Nanobody substitutions against an NAD(P)-binding protein from Leotiomycetes

Our target is an NAD(P)-binding protein from Leotiomycetes: MASRKLILTISASLHLAGHPISSILSKQWSLAPPELSSRFENIGYQVDPTDPNTVSGLRKVIKERQWDGIIFGWCIRGHVEFTELFEKLVQVAFKELIKNRNGRVEGNEVKVMFCEGPGGLVKAVARNFPGGL

Our starting binder is this nanobody, numbered sequentially along its chain: QVQLQESGGGSVQAGGSLTLSCAASGYPFSTLVLGWFRQAPGKENEGVAAIGSLRGYTTYADSVKGRFTISRDNAKDTVYLRMNSLKPEDTAIYYCASMFGLPLPEEFAAYWGQGTQVTVSS

The two are predicted to dock like this:
């Protein structure tokens, strides 16, 4: 049994819309074709824009697992008021991914991905992990 | 879970004014992005206005710019839509929504209120 690719989605959906990222991920993947959804496990990190520890919290989550991809969600990237927060999140993510590179085989790099909104999450994964449909 | 309740709908003559309110509960109000959508008879939902949480940035549909104003009162957990210079084309059910961001396409709405009717007669 081949193990699924592990995807981290970074979002402020709870604090902006009252909607946990886990619920968004569950819904969006339930709409995907089974041959696509069976290949991925997509776990959310809930960014709190008002928490001074939210950036260091992302760092800890990235360190805990061997991620195949990271999605930066619309809630942060799509709003000019979060430019500095987005910059810090990206910097932390890249720093940790570079550190973890030595444990990965060539050609199996972590994919950094973006989506345009909740409905773009599955599309972002599909275009970065071709191999079926 | 965010719960939203609209009020302030009713009937007005063209050129009149009306203010809608939306009371929010079930999640800390000050972090929410909130907006208004409307559905006219026989039409799809149209995003009308949205207001951000941190800096209070606003977005408006072109059809309402200069006539409608969205505002929020974090002390009262309430968002408002002040509608001036109303036209018969503004007749619709108006919905309050929590939003994933300021863009007005419907996919950015997360939780919805029950709606309040606004009727503008000639």
């Amino acid at each position: 049994m081949a193990s699924r690719k592990l995807i981290l989605t970074i979002s402020a959906s709870l604090h902006l819309a009252g909607h946990p990222i886990s619920s968004i991920l569950s819904k969006q993947w339930s709409l995907a074709p089974p041959e696509l959804s069976s290949r991925f496990e997509n776990i959310g990190y809930q960014v709190d824009p008002t928490d001074p520890n939210t950036v260091s919290g992302l760092r800890k989550v990235i360190k805990e697992r061997q991620w195949d991809g990271i999605i930066f969600g619309w809630c942060i990237r799509g709003h000019v008021e979060f430019t500095e927060l987005f910059e810090k999140l990206v910097q932390v993510a890249f720093k940790e991914l570079i550190k973890n590179r030595n444990g990965r085989v060539e050609g199996n790099e972590v994919k950094v991905m973006f989506c345009e909104g909740p409905g773009g999450l599955v599309k972002a994964v599909a275009r970065n992990f071709p191999g079926g449909l | 879970q965010v719960q939203l309740q609209e009020s302030g709908g009713g009937s007005v003559q063209a050129g009149g004014s009306l203010t809608l309110s939306c009371a929010a509960s079930g999640y800390p109000f000050s972090t929410l992005v909130l907006g208004w959508f409307r559905q006219a008879p026989g039409k799809e939902n149209e995003g009308v206005a949205a207001i951000g949480s941190l800096r209070g940035y606003t977005t408006y549909a072109d059809s309402v710019k200069g006539r409608f104003t969205i505002s929020r009162d974090n002390a009262k957990d309430t968002v408002y839509l002040r509608m001036n210079s109303l036209k018969p084309e503004d007749t619709a059910i108006y919905y309050c929504a929590s939003m994933f961001g300021l863009p007005l396409p419907e996919e950015f709405a997360a939780y919805w209120g029950q709606g309040t009717q606004v009727t503008v007669s000639s």

All structures and effects on binding here are computed predictions, not measurements.

1. We begin with Y27W/L32F/A110V, which is predicted to destabilize the complex severely. In the starting binder, Y27 of CDR1 hydrogen-bonds to the target's H15 and the backbone of its L14. Binder L32 rests against target A17, and A110 of CDR3 against target H19. All three replacements are bulkier, so crowding is plausible, but the mutant cannot be placed reliably enough to check. The starting design remains our best so far, the incumbent.

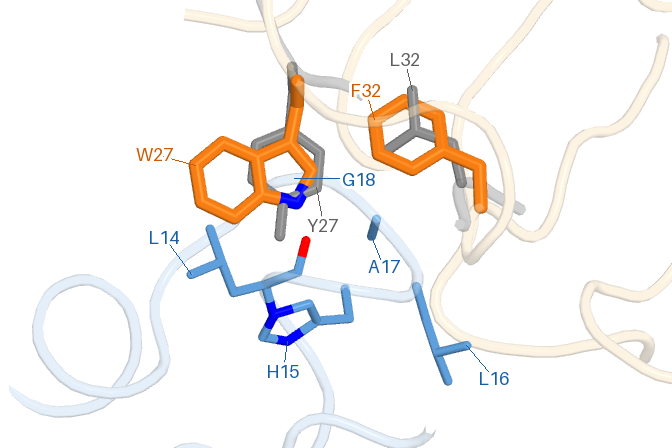
Y27W/L32F beside target L14, H15 and A17, with old side chains in gray, new ones in orange and target residues in blue. Throughout, dashed lines are the polar contacts of just the one model drawn; the text goes by what most predictions agree on, which may be fewer bonds.

2. With T31L/P103R, the modelled interaction gets weaker. The incumbent's T31, in CDR1, hydrogen-bonds to the backbone of target H15, and its P103, in CDR3, leans on target W74. Leucine has no hydroxyl to offer, while arginine replaces a compact ring with a long, charged chain. Either could matter, but the mutant has no dependable pose to tell us, and we keep neither.

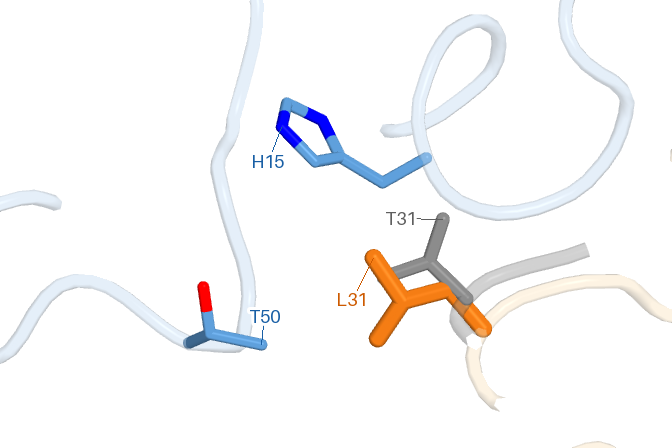
T31L near target H15 and T50.

3. T31R/L54I is predicted to weaken binding. Binder R31 still touches target H15 but loses threonine's hydrogen bond, and binder Y27 also loses its bond to H15. In CDR2, I54 stays against target F82 and trades packing with target E81 for a backbone hydrogen bond. Both mutants that replace T31 have fared poorly, which suggests that a small hydroxyl suits this spot, though neither isolates it. The incumbent stands.

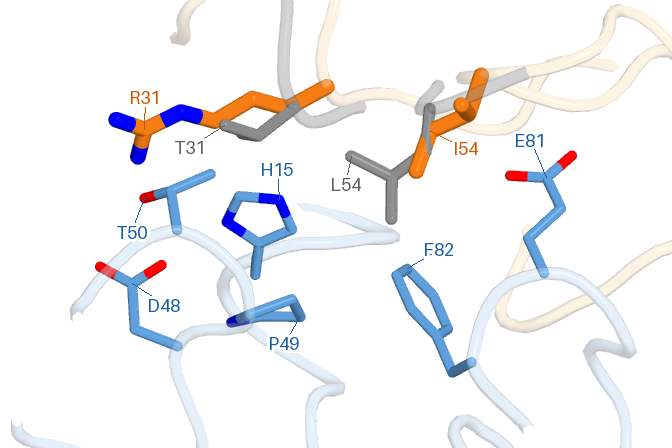
T31R/L54I with target H15, E81 and F82.

4. V33T/G101R/Y111F is predicted to stabilize the complex greatly. In CDR1, T33 keeps valine's backbone pairing with target L16 and adds a hydrogen bond to target H79, as a similarly shaped residue with a hydroxyl can. In CDR3, G101 only grazes H79, whereas R101 lies along target W74 and G78, despite the positive charge of target R77 nearby. Binder L102 gains a backbone pairing with G78, and binder F100 meets W74 as P103 and F108 leave it. F111 retains tyrosine's contacts with target G18 and H19. The contacts point toward positions 33 and 101, but cannot divide the credit. All three substitutions enter the new incumbent.

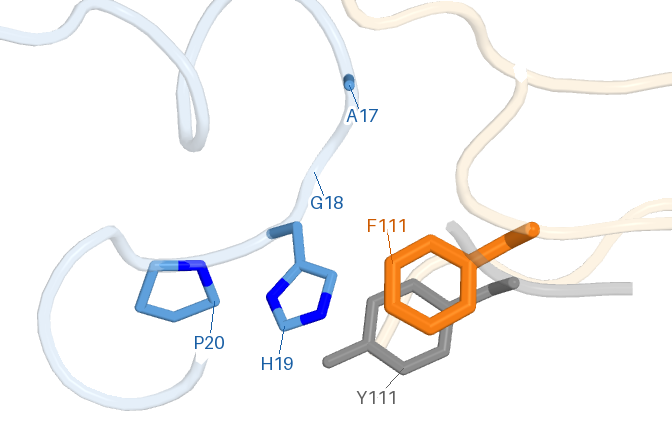
Y111F beside target G18 and H19.

5. Y57F/F100Y leaves predicted binding essentially unchanged. In CDR2, F57 covers target V80 and E81 just as tyrosine does. Binder F100 sits among the target's S13, A17, H19, I24, W74, C75 and P118, and Y100 fills the same largely nonpolar pocket while adding a hydrogen bond to H19. Meanwhile, binder L54 and R55 lose backbone bonds to target E81. The pocket seems to accept either ring, and we stay with the incumbent.

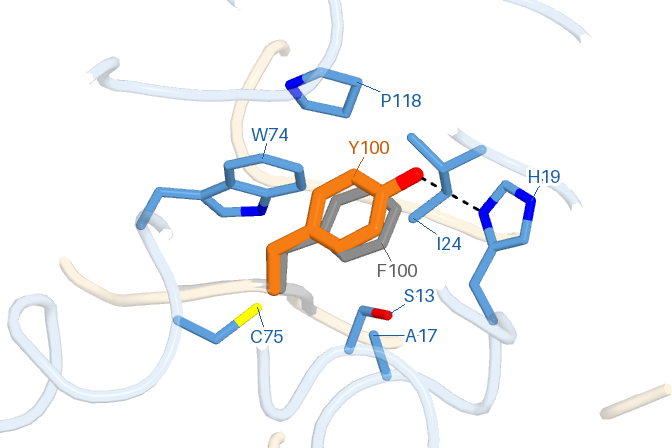
F100Y among target S13, A17, H19, I24, W74, C75 and P118.

6. For Y27H/L102F, the modelled interaction gets stronger. Binder H27, a smaller polar ring, preserves the hydrogen bond to the backbone of target L14 and still touches target G18, but gives up target H15. Binder F102 behaves like leucine, pairing with the backbone of target G78 and resting against target H79. No new contact appears, and CDR2 loses backbone bonds to target E81, so the contacts do not explain the gain. We carry both substitutions forward.

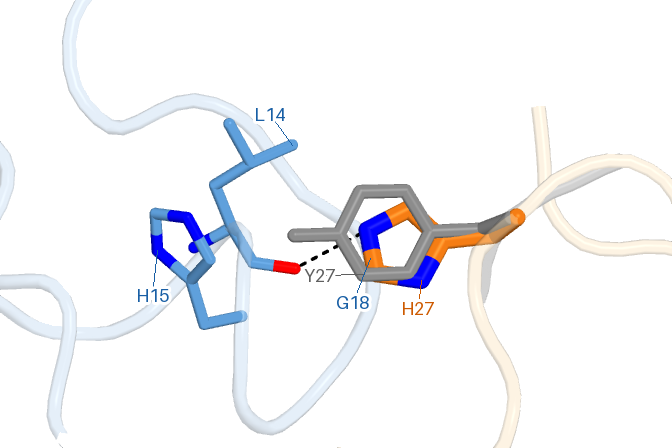
Y27H with target L14, H15 and G18.

7. F102L/P103T is predicted to strengthen binding. Leucine returns to binder position 102 with the same contacts to target G78 and H79, and neither proline nor threonine at 103 holds steadily to the target. The visible change is over in CDR2, where S53 and L54 gain backbone hydrogen bonds to target E81. Perhaps removing proline's constraint lets the binder settle differently, though the two substitutions are not separated. This mutant becomes the incumbent.

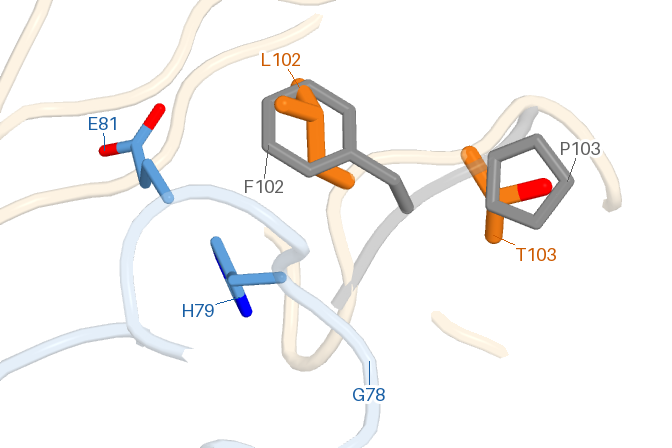
F102L/P103T near target G78, H79 and E81.

8. L32Y/R55H is predicted to destabilize the complex. Binder L32 sits against target A17, but the larger Y32 meets target H15, L16 and G18 instead, and binder H27 loses its bond to target L14. In CDR2, H55 engages target E81 more closely than arginine does, with a backbone hydrogen bond, while S53 loses its own. The disturbance in CDR1 looks the likelier cause, and we drop both substitutions.

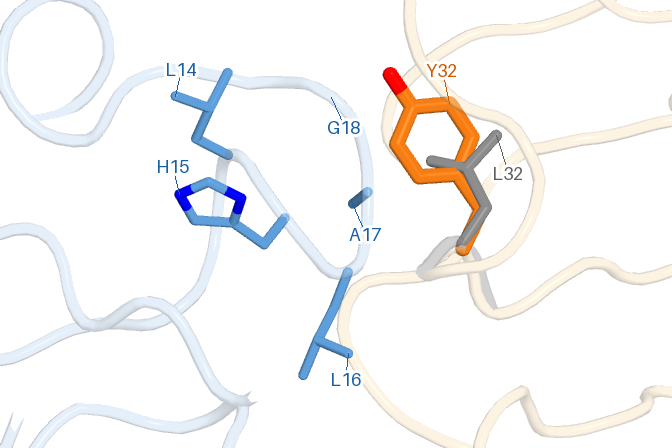
L32Y alongside target residues L14 through G18.

9. With L32S/L102F, the modelled interaction gets much weaker. Binder S32 pairs its backbone with target H15 but gives up leucine's contact with target A17, and binder H27 comes away from target L14. F102 keeps the usual contacts with target G78 and H79, and has already appeared in an incumbent, so suspicion falls on position 32. A medium aliphatic side chain there may hold CDR1 in place. The incumbent is unchanged.

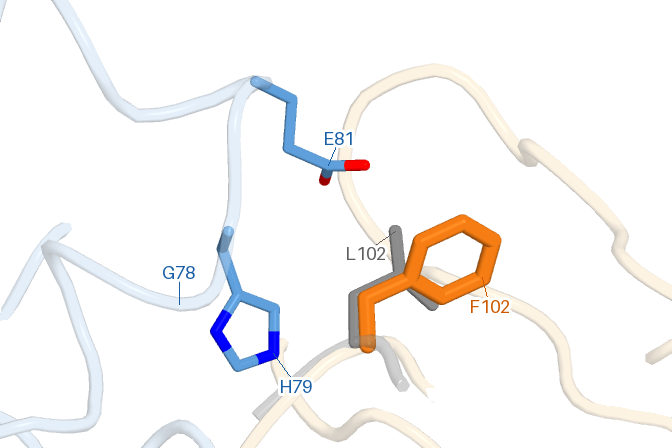
L102F beside target G78, H79 and E81.

10. R55K/Y57H makes no appreciable difference to the modelled interaction. Where binder R55 only brushes target E81, K55 lies against it and forms a backbone hydrogen bond. Binder H57 keeps E81 but loses tyrosine's reach to target V80, and binder S53 and L54 give up some of their hold on E81. Gains and losses may simply cancel in this part of CDR2. Neither substitution is kept.

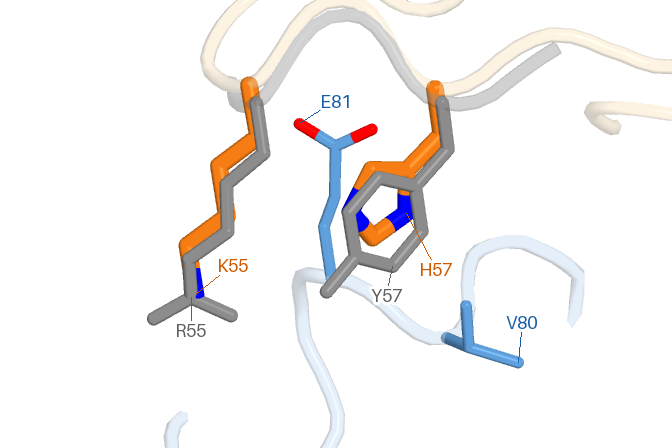
R55K/Y57H with target V80 and E81.

11. T31I/Y57R/F111V is predicted to weaken binding sharply. Binder I31 spreads over target H15, L16 and P49 but lacks threonine's hydrogen bond. R57 finds no lasting partner, even though its charge might seem to suit target E81, and the smaller V111 touches target H19 without reaching G18. Losing a hydroxyl at 31 and two aromatic surfaces could each contribute, and we set all three substitutions aside.

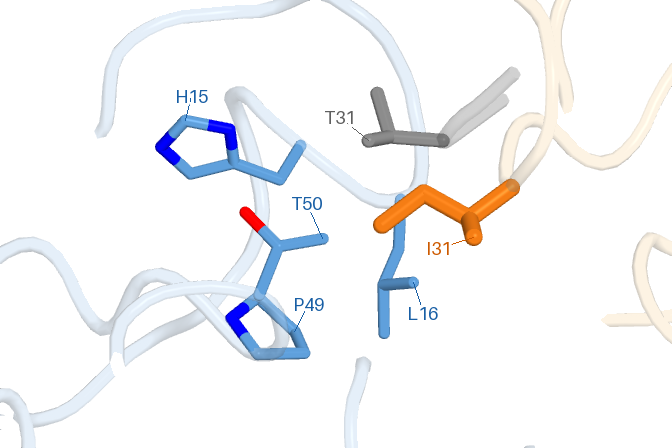
T31I among target H15, L16, P49 and T50.

12. For R55K/R101H, the prediction is a less stable complex. Binder K55 again bonds to target E81, as in the neutral tenth mutant, which directs attention to position 101. The incumbent's R101 hydrogen-bonds to the backbone of target E116. H101 stays against target W74 and G78 and avoids the like charge of target R77, but bonds to the W74 backbone instead. Arginine's reach appears to be worth more than the repulsion costs, and the incumbent holds.

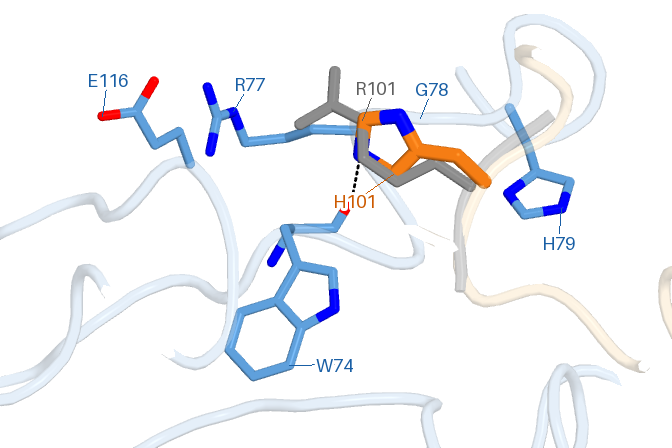
R101H with target W74, R77, G78 and E116.

13. R101H/A110K makes the modelled interaction far weaker. Binder H101 again swaps the bond to target E116 for one to W74, and binder S53 loses its bond to target E81. K110 touches target H19, as alanine does. The larger drop suggests that a long, charged side chain is unwelcome at 110, although the contacts show no clear reason. We keep neither substitution.

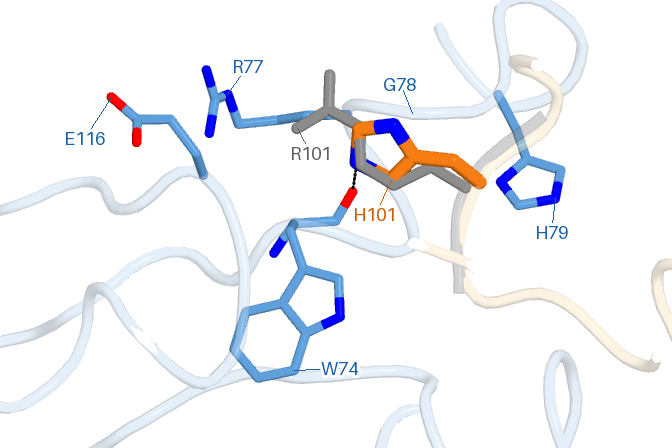
R101H near target W74, G78, H79 and E116.

14. Y57F/S98R/F108I is predicted to destabilize the complex greatly. At the base of the incumbent's CDR3, S98 nestles against target A17 and hydrogen-bonds to its backbone, while F108 only skims target E116 and G117. Since Y57F appeared in a neutral mutant, a reasonable guess is that arginine cannot fit in serine's place, though F108 could also support the loop. The mutant's placement is too uncertain to decide, and the incumbent stays.

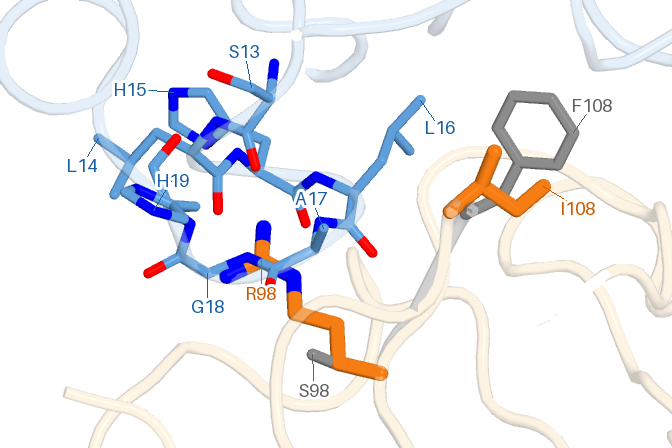
S98R/F108I laid onto the incumbent's pose, beside target residues S13 through H19.

15. With T33V/R101G, which restores two starting residues, predicted binding becomes much weaker. Binder V33 keeps its backbone pairing with target L16 but loses the hydrogen bond to target H79. G101 scarcely reaches target W74 and makes no bond to target E116. Binder F100 also loses W74, and L102 its pairing with target G78. Because F111 is still present, this supports the importance of T33 and R101 as a pair, without ranking them. We retain both.

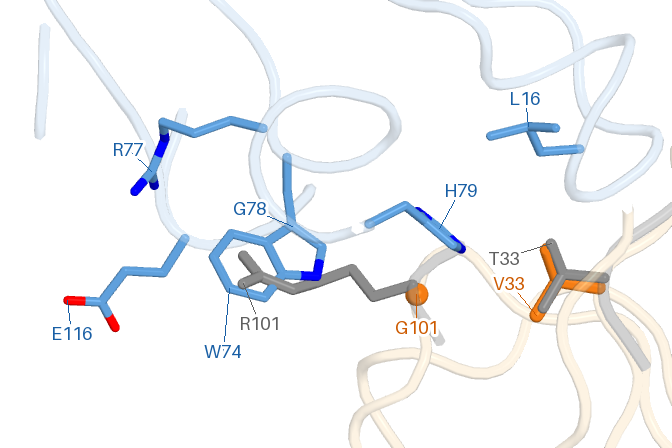
T33V/R101G with target L16, W74, G78, H79 and E116.

The best design overall is the seventh mutant, which carries Y27H/V33T/G101R/P103T/Y111F relative to the start. Its interface is confidently modelled, and it is predicted to bind far more strongly than the starting nanobody.

Its sequence is: QVQLQESGGGSVQAGGSLTLSCAASGHPFSTLTLGWFRQAPGKENEGVAAIGSLRGYTTYADSVKGRFTISRDNAKDTVYLRMNSLKPEDTAIYYCASMFRLTLPEEFAAFWGQGTQVTVSS

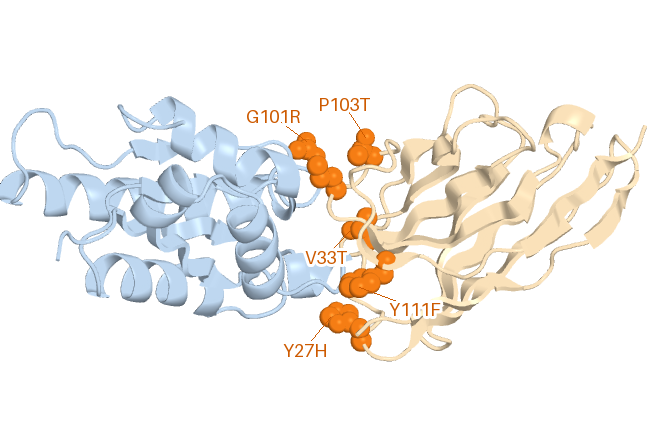
The whole final complex, with the target in pale blue, the binder in pale orange and side chains that differ from the start as orange spheres.

So what does this target want? Along its stretch from L14 to H19, the predictions favor a binder with a hydrogen-bonding ring at 27, small hydroxyl residues at 31 and 98, leucine at 32, alanine at 110 and an aromatic ring at 111. The neighbouring pocket takes phenylalanine or tyrosine from binder position 100.

Around target W74 to H79, they favor the binder's T33 and R101 together, one bonding to H79 and the other reaching the backbone of target E116. Binder position 102 contributes a backbone bond with either leucine or phenylalanine, and the best design follows leucine with T103. CDR2 meets target V80 to F82 through backbone bonds, a nonpolar residue at 54 and a ring at 57, with some latitude at 55.

The predictions argue against removing the hydroxyl at 31, making 32 aromatic or tiny, shortening 101, and placing long, positively charged residues at 57, 98 or 110. Because every mutant combines substitutions, each of these single-position preferences remains an inference.